# A minibinder along the edge of a RidA family protein

Our binder covers a surface with two neighboring parts. One is an exposed strand near the target's N-terminus, with a loop at either end. The other is the face of an adjacent helix, along with the tip of a second. The target is a RidA family protein, and the minibinder is a 76-residue chain of helices and strands.

Target sequence: MREAVATLSAPQAIGPYSQGIKVGNLVFISGQVGTDPETGALETGGIEIQTRRALKNLEAVVTGAGLELKDVVKVNVYLTDMGDFAAMNAVYREFFESPFPARCCVHVGDLAGDADVEIDAMAVGNPQPK

Starting binder: MTVEEVQALADAIVALIQNSGLSLEEKVVVMRRLHKAVQELLDSEGLSGYRIYIAYFKSEDGKNVRWSSRIKRKFQ

Predicted complex (target, then binder):
Amino acid sequence: MREAVATLSAPQAIGPYSQGIKVGNLVFISGQVGTDPETGALETGGIEIQTRRALKNLEAVVTGAGLELKDVVKVNVYLTDMGDFAAMNAVYREFFESPFPARCCVHVGDLAGDADVEIDAMAVGNPQPK
Amino acid sequence: MTVEEVQALADAIVALIQNSGLSLEEKVVVMRRLHKAVQELLDSEGLSGYRIYIAYFKSEDGKNVRWSSRIKRKFQ
């Protein structure tokens, strides 16, 4: 049985999607961009600021689903400029510890809302739900 | 106050709001105010290193919504 997860600490879903979907011990998290959940506006100031905001939004959905960042096992990072990879990666390493999630990082032509980065993830929790 | 006492208070208020008969949209409005108030309480009690998370889980058929609150040390 699947559940839609909505946290007050990440940007509200404003379209035909959920912030997260929980199916048993699996949690699928929608792509997060650098949107401030309080104002609804994309953070300005470049890739480092937007990556940090996107990862904080991701952490909020994972936490809202009853899991933690250490439970994230797969991450996809989407960049509109691969020249941003090193700066994105420097921020990214602050949020995850070894063993790191499996990851894909790719260039895309565009992202919603003119975002510089989007990050989605999958987390796996304890088989005994709390 | 300790973080455990703040968590217990938050849980009690969430339960009251959850059982209130308000619509989901109305509960979201009230829960946002609770979220802000609890975070302000944490900050004022010397617990500014903690953050409250409030979320809901909606069943597949949309008929059941459960709410949770969790206070955790801030992720840096």

Every structure and binding outcome here is a computer prediction, with no laboratory measurement behind it.

At the start, the binder's first strand pairs with the target's backbone at Ala4, Ala6 and Leu8. Its second helix rests against that leucine, and its second strand offers positive charges to target Glu3 and Glu68. Each step mutates the best design so far and is judged against it.

## Step 1: I54E

We begin in the binder's first strand, where Ile54 lies against target Leu8 and makes backbone hydrogen bonds with Thr7 and Leu8. If we make I54E, the starting design is predicted to remain the better binder by far. The variant cannot be placed reliably on the target. A likely reason is the cost of taking a charged group out of water and setting it against leucine.

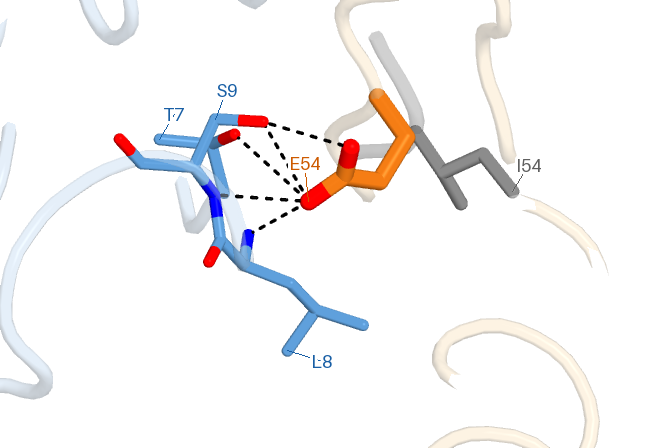
I54E beside target Thr7, Leu8 and Ser9, with the old side chain gray, the new one orange and target residues blue. In every panel, a dashed line is a polar contact in that particular model; the text goes by what most predictions agree on, which may be fewer bonds.

## Step 2: S59W

Ser59, in the loop after the binder's first strand, just grazes target Arg2. Predicted binding with S59W worsens, so serine stays. We get no trustworthy arrangement of the complex, but tryptophan may simply be too bulky for this turn.

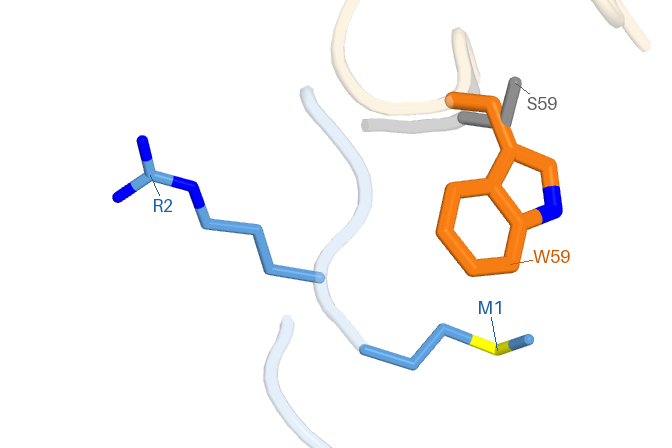
S59W near target Met1 and Arg2.

## Step 3: H35M

Now we move to the binder's second helix, where His35 brushes target Ser9. In silico, the H35M variant's affinity improves greatly over the best design so far, and we carry it forward.

Met35 settles against target Leu8. Elsewhere, binder Arg32 gains a hydrogen bond to that leucine's backbone, and binder Lys72 gains a salt bridge to target Glu59 and a hydrogen bond to Thr63. A flexible, nonpolar side chain probably covers leucine better than a polar ring does, and may help seat the whole binder.

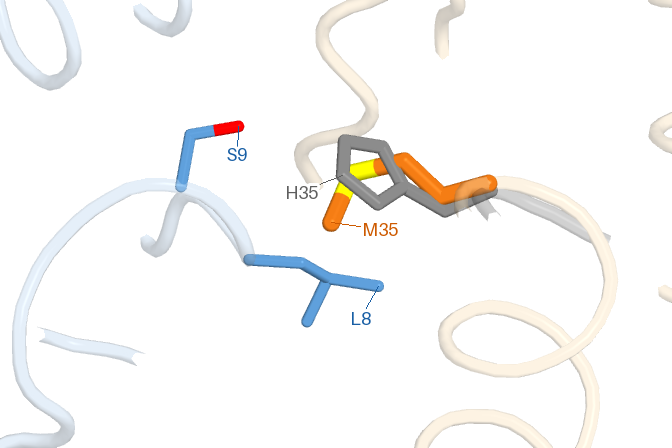
H35M with target Leu8 and Ser9.

## Step 4: I52L, E60F and R66D

Binder Ile52 skims target Ser9, binder Glu60 pairs its backbone with target Arg2, and binder Arg66 forms a salt bridge with target Glu3. Relative to the best design so far, the combination of I52L, E60F and R66D is expected to bind far worse, and we drop it. No dependable pose emerges. Aspartate could repel target Glu3, though we cannot separate that from the other mutations.

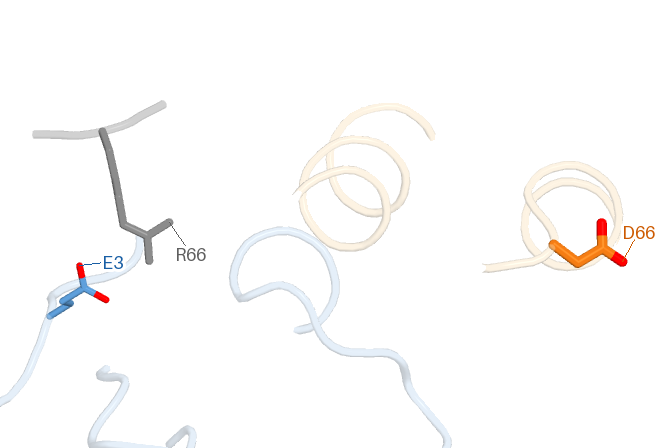
R66D and target Glu3, with the variant laid onto the earlier design's pose.

## Step 5: M35F, S59T and R66W

Here the binder's Met35 covers target Leu8, its Ser59 lightly touches target Arg2 and Glu3, and its Arg66 pairs with that glutamate. Under M35F, S59T and R66W, computed affinity moves sharply downward, so none is kept.

Phe35 no longer covers target Leu8, Thr59 meets target Met1, and Trp66 trades the salt bridge for contact with target Pro129 and Lys130. Binder Tyr53 also loses target Glu59. The new contacts apparently cannot repay these losses.

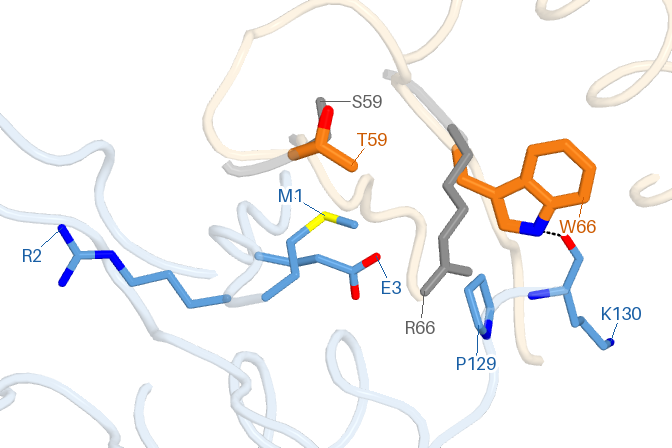
R66W and S59T among target Met1, Arg2, Glu3, Pro129 and Lys130.

## Step 6: V28Y, Y56L and K72A

The binder's Val28 scarcely reaches target Leu8, its Tyr56 lies over target Ala6, and its Lys72 holds target Glu59 and Thr63. If V28Y, Y56L and K72A go ahead, the best design so far is predicted to stay the stronger binder, so we leave them out.

Tyr28 does rest on target Leu8. But Leu56 keeps only the backbone bond to target Ala6, and Ala72 cannot make lysine's polar contacts. Either loss could outweigh the gain.

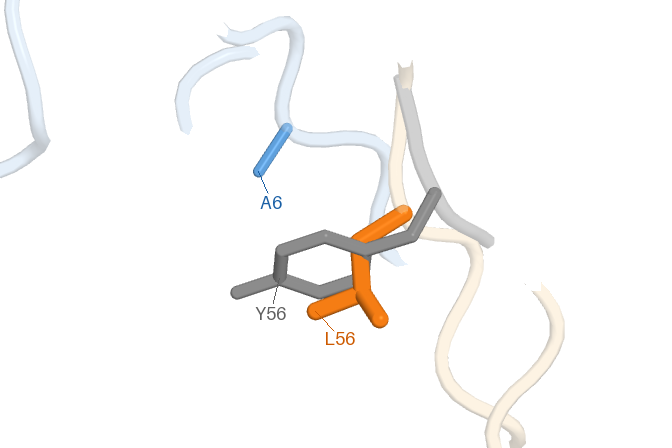
Y56L next to target Ala6.

## Step 7: S59V

Back to binder Ser59, at the fringe of target Arg2 and Glu3. Modelled binding with S59V weakens, and serine stays again. Valine leans on target Met1 and Glu3, but binder Glu60 loses its backbone bond to target Arg2. Taken with tryptophan, this suggests that the loop needs a small residue to lie properly.

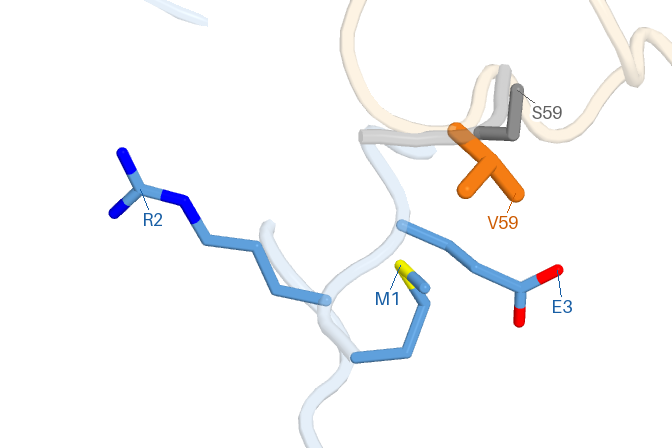
S59V alongside target Met1, Arg2 and Glu3.

## Step 8: F75H

Near the binder's C-terminus, Phe75 nestles against target Leu69 and Phe95. The F75H variant's computed affinity is about level with the best design so far, which we retain. His75 still touches target Leu69 and hydrogen-bonds to target Glu59, while binder Tyr53 and Lys72 let go of that glutamate. It looks like an even trade.

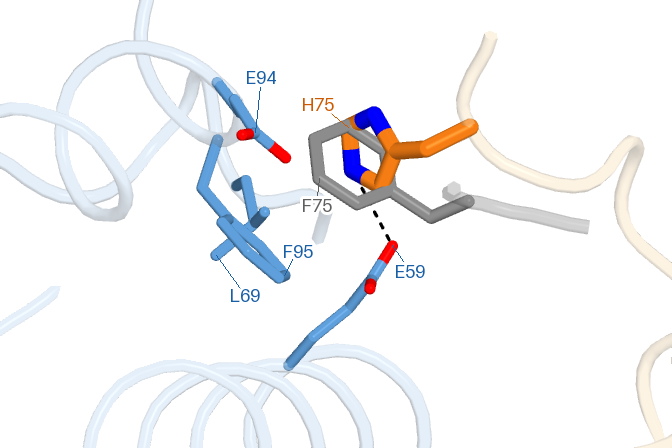
F75H with target Glu59, Leu69, Glu94 and Phe95.

## Step 9: Y56E

Tyr56, in the binder's first strand, meets target Ala6 with both backbone and side chain. Relative to the best design so far, Y56E is predicted to bind worse, and we set it aside.

The backbone bond survives, but the packing goes. Binder Lys72 also loses target Glu59 and Thr63, although binder Lys36 gains a salt bridge to target Glu38. A broad ring probably covers the alanine in a way that neither glutamate nor leucine can.

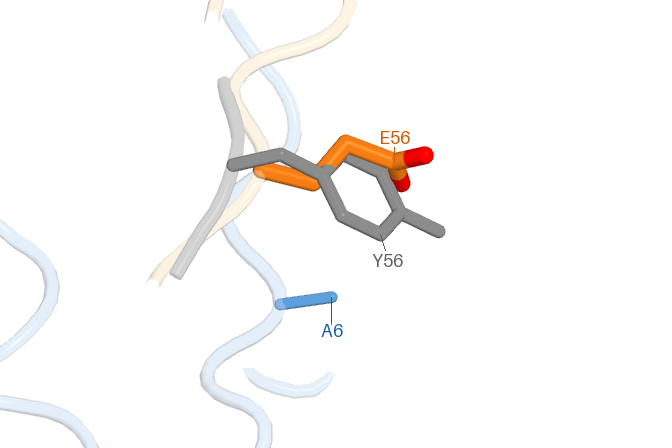
Y56E next to target Ala6.

## Step 10: F75L

We return to binder Phe75 and its target neighbors, Leu69 and Phe95. Under F75L, predicted affinity hardly moves, and phenylalanine stays. Leucine contacts target Glu59 and Phe95, while binder Tyr53 and Lys72 again release the glutamate. This end of the binder seems to have several comparable ways to sit.

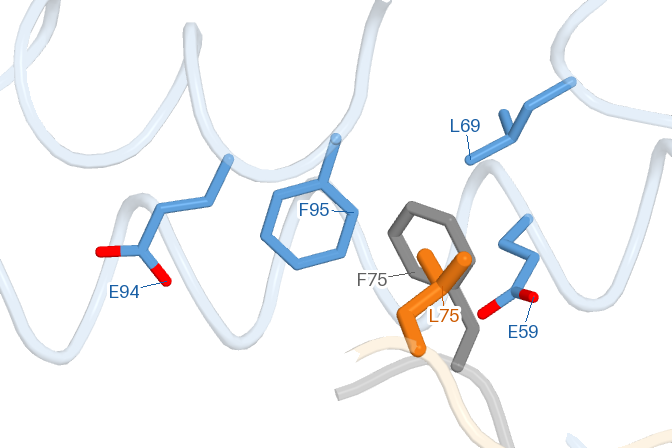
F75L with target Glu59, Leu69, Glu94 and Phe95.

## Step 11: A55L, R66E and F75H

The binder's Ala55 fits against target Thr7 and Gly64, its Arg66 pairs with target Glu3, and its Phe75 touches target Leu69 and Phe95. If we make A55L, R66E and F75H, the best design so far is expected to remain much the stronger binder, so we keep it.

The variant's placement is uncertain. Since F75H alone changes little, suspicion falls on crowding by Leu55, repulsion between Glu66 and target Glu3, or both.

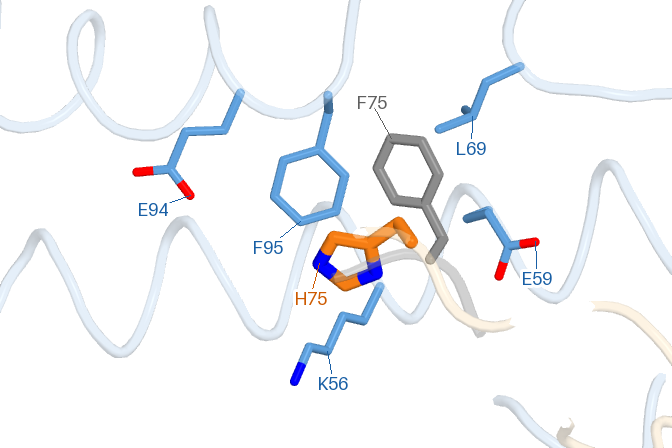
F75H near target Lys56, Glu59, Leu69, Glu94 and Phe95, with the variant superimposed on the earlier design's pose.

## Step 12: S48A, R51K and Q76D

Binder Ser48 has no lasting contact with the target, and binder Arg51 only grazes target Ser9. The binder's terminal Gln76 hydrogen-bonds to target Arg52 and the backbone of Glu94. Predicted binding with S48A, R51K and Q76D improves, and all three go forward.

Ala48 and Lys51 engage the target no more than before, and Asp76 merely brushes target Arg52 and Lys56. The contacts don't explain the gain. A negative charge near those positive residues might help, but no variant tests that alone.

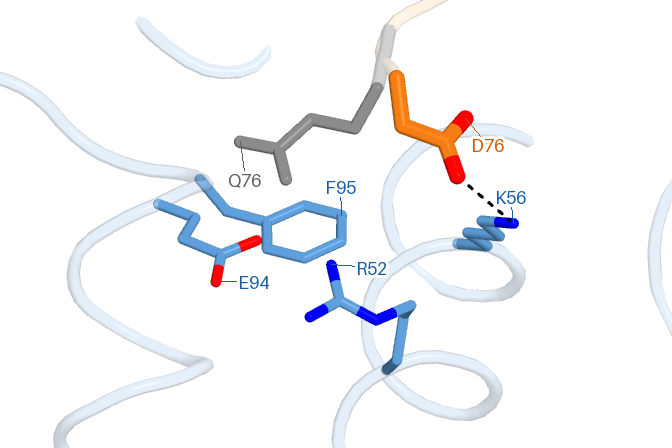
Q76D near target Arg52, Lys56, Glu94 and Phe95.

## Step 13: F75H

In this new background, binder Phe75 rests on target Leu69, Glu94 and Phe95. In silico, the F75H variant's affinity is roughly on par with the best design so far, and we don't adopt it. His75 touches target Phe95 and bonds to the backbone of Glu94, perhaps offsetting binder Tyr53's lost hold on target Glu59.

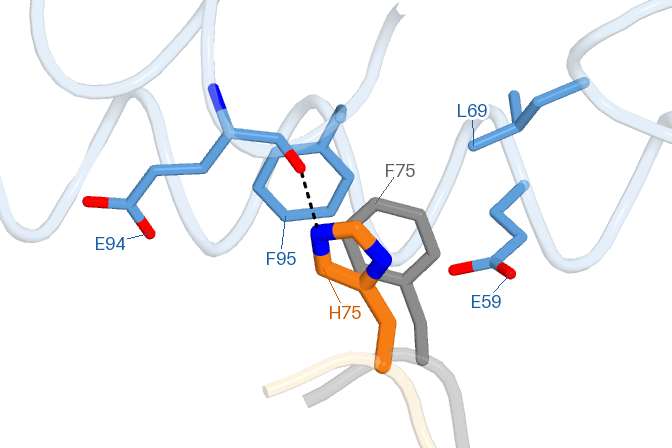
F75H beside target Glu59, Leu69, Glu94 and Phe95.

## Step 14: V28Y, K51R and Y56E

Binder Val28 and Lys51 make glancing contact with target Leu8 and Ser9, respectively, while binder Tyr56 covers target Ala6. Relative to the best design so far, a variant with V28Y, K51R and Y56E is predicted to bind far worse, and we discard it.

Tyr28 reaches target Leu8, Arg51 finds no steady partner, and Glu56 keeps only its backbone bond. Glutamate is already unfavorable here alone. Tyr28 may add a cost, since both variants carrying it lose the bond from binder Arg32 to target Leu8.

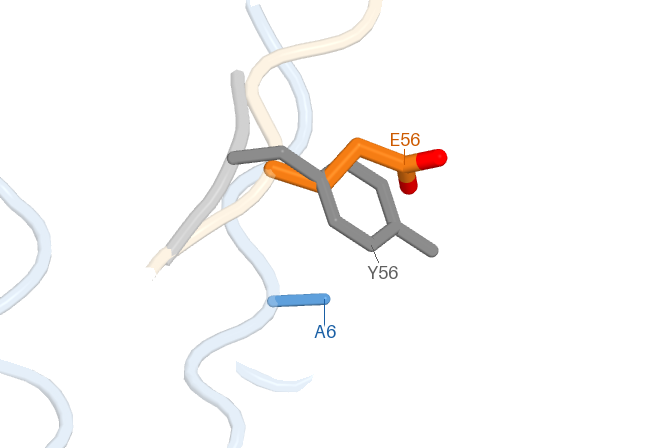
Y56E against target Ala6.

## Step 15: A55H

Consider binder Ala55 by itself, tucked between Thr7 on the target's strand and Gly64 on its helix. Under A55H, modelled affinity moves downward, so alanine stays.

Histidine keeps both contacts and even hydrogen-bonds to the glycine's backbone. However, binder Tyr53 loses target Glu59, and binder Phe57 loses target Lys22. A larger side chain probably nudges its neighbors out of place.

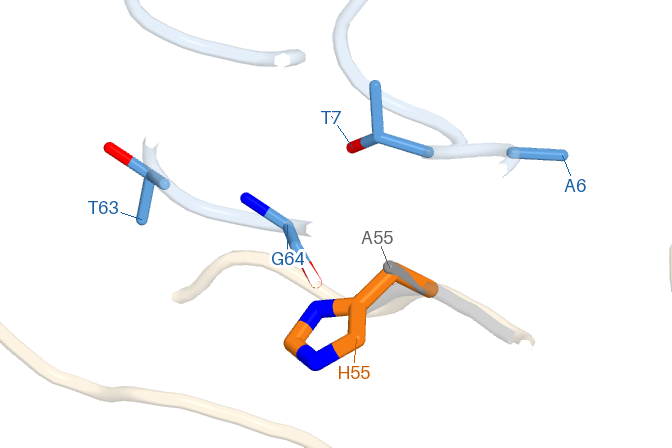
A55H among target Ala6, Thr7, Thr63 and Gly64.

## Step 16: F57I

Further along the binder's first strand, Phe57 spreads across target Glu3, Val5, Lys22 and Ala65. If F57I goes ahead, the best design so far is predicted to be outperformed, so we take the mutation forward.

Of those contacts, Ile57 retains only target Glu3, so the packing doesn't account for the result. Isoleucine branches close to the backbone and favors strands, which may steady the pairing with the target.

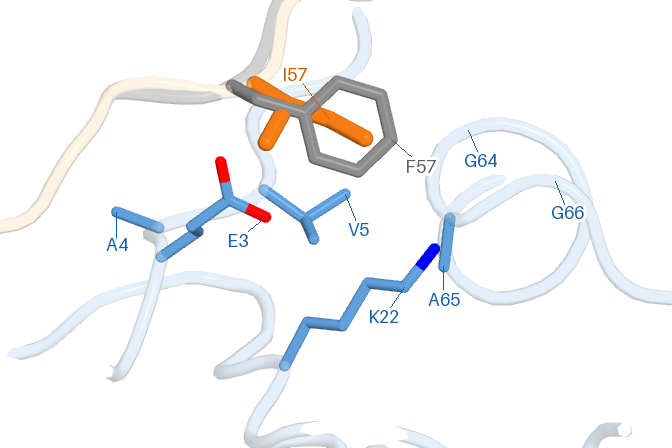
F57I with target Glu3, Ala4, Val5, Lys22, Gly64, Ala65 and Gly66.

## Step 17: Y53R, E60Q and D76P

Binder Tyr53 lies against target Ser9, Glu59, Ala60 and Thr63, hydrogen-bonding to the glutamate. Binder Glu60 holds target Met1 and Arg2, while binder Asp76 now has no stable partner. Computed binding with Y53R, E60Q and D76P worsens greatly, and none is kept.

Arg53 makes a salt bridge to target Glu59 and a hydrogen bond to Thr63, exactly the bonds that binder Lys72 loses. Gln60 keeps the backbone pairing with target Arg2, and Pro76 hardly engages. The two positive side chains may compete, though any of the mutations could contribute.

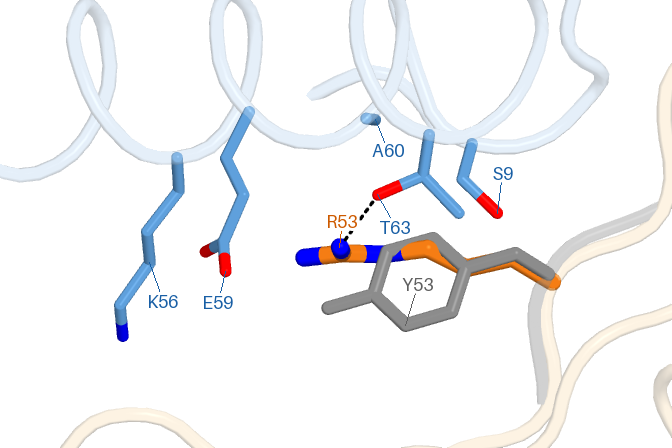
Y53R among target Ser9, Lys56, Glu59, Ala60 and Thr63.

## Step 18: M31R, I54A and R66S

The binder's Met31 sits at the edge of target Leu8, its Ile54 presses against that leucine, and its Arg66 pairs with target Glu3. In silico, affinity with M31R, I54A and R66S falls far below that of the best design so far, which stands.

There is no reliable complex to inspect. Plausibly, Arg31 brings charge to a nonpolar patch, Ala54 leaves a gap there, and Ser66 forfeits the salt bridge, but we cannot apportion the effect.

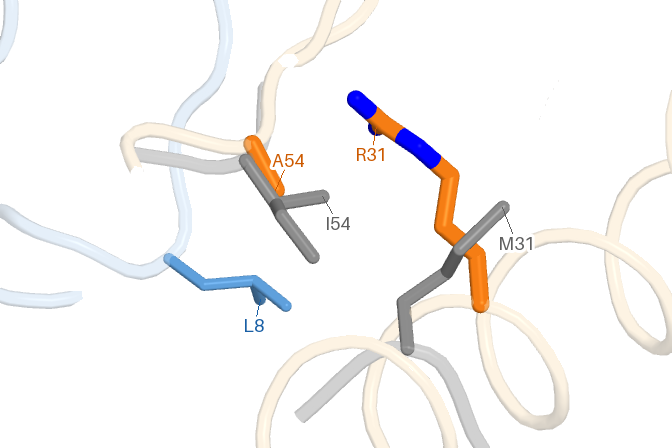
I54A and M31R around target Leu8.

## Step 19: I57H

Binder Ile57 rests against target Glu3. Relative to the best design so far, I57H is expected to bind worse, so isoleucine stays. Histidine hydrogen-bonds to target Glu3 and the backbone of Gly64, and touches Val5 and Ala65. Again, contacts alone are a poor guide here. Partly burying a polar ring, or losing isoleucine's preference for strands, may cost more than these bonds return.

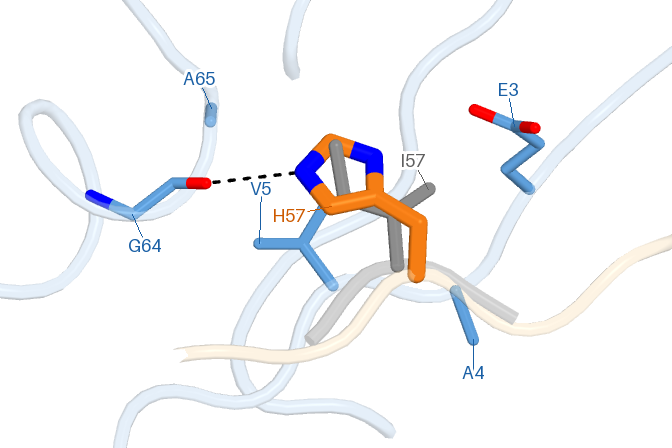
I57H with target Glu3, Ala4, Val5, Gly64 and Ala65.

## What this target wants from a binder

The best design overall carries H35M, S48A, R51K, F57I and Q76D. It is predicted to bind far better than the start, with a confidently modelled interface.

Final sequence: MTVEEVQALADAIVALIQNSGLSLEEKVVVMRRLMKAVQELLDSEGLAGYKIYIAYIKSEDGKNVRWSSRIKRKFD

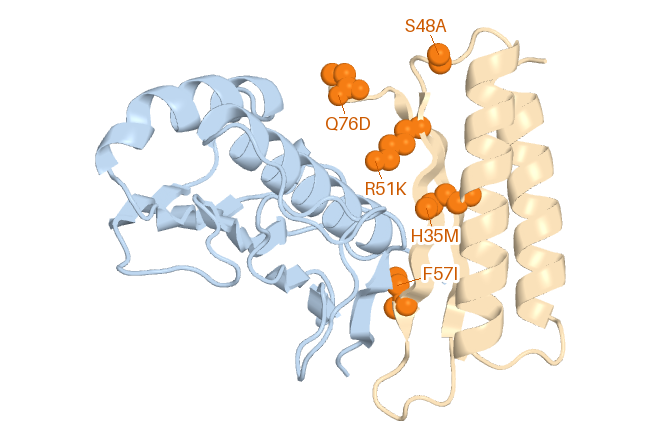
The whole final complex, with the target pale blue, the binder pale orange and side chains that differ from the start as orange spheres.

So what do the predictions favor? First comes backbone pairing, from binder positions 54, 56, 58 and 60 to target Leu8, Ala6, Ala4 and Arg2. Around target Leu8, they favor nonpolar cover from binder Ile54 and Met35. Along the binder's strand and loop, they prefer a small alanine at 55, an aromatic tyrosine at 56, a branched isoleucine at 57 and a small serine at 59.

Polar contacts flank this core: binder Arg66 meets target Glu3, binder Tyr53 and Lys72 meet target Glu59, and binder Arg70 meets target Glu68. None of these binder residues is mutated alone, so their individual worth is less certain. Binder position 75 is forgiving, with phenylalanine, leucine and histidine faring about equally.

The predictions disfavor glutamate at binder positions 54 and 56, extra bulk at 55 and 59, and histidine at 35 and 57. More tentatively, they argue against replacing binder Arg66, since every combination that does so is predicted to bind far worse.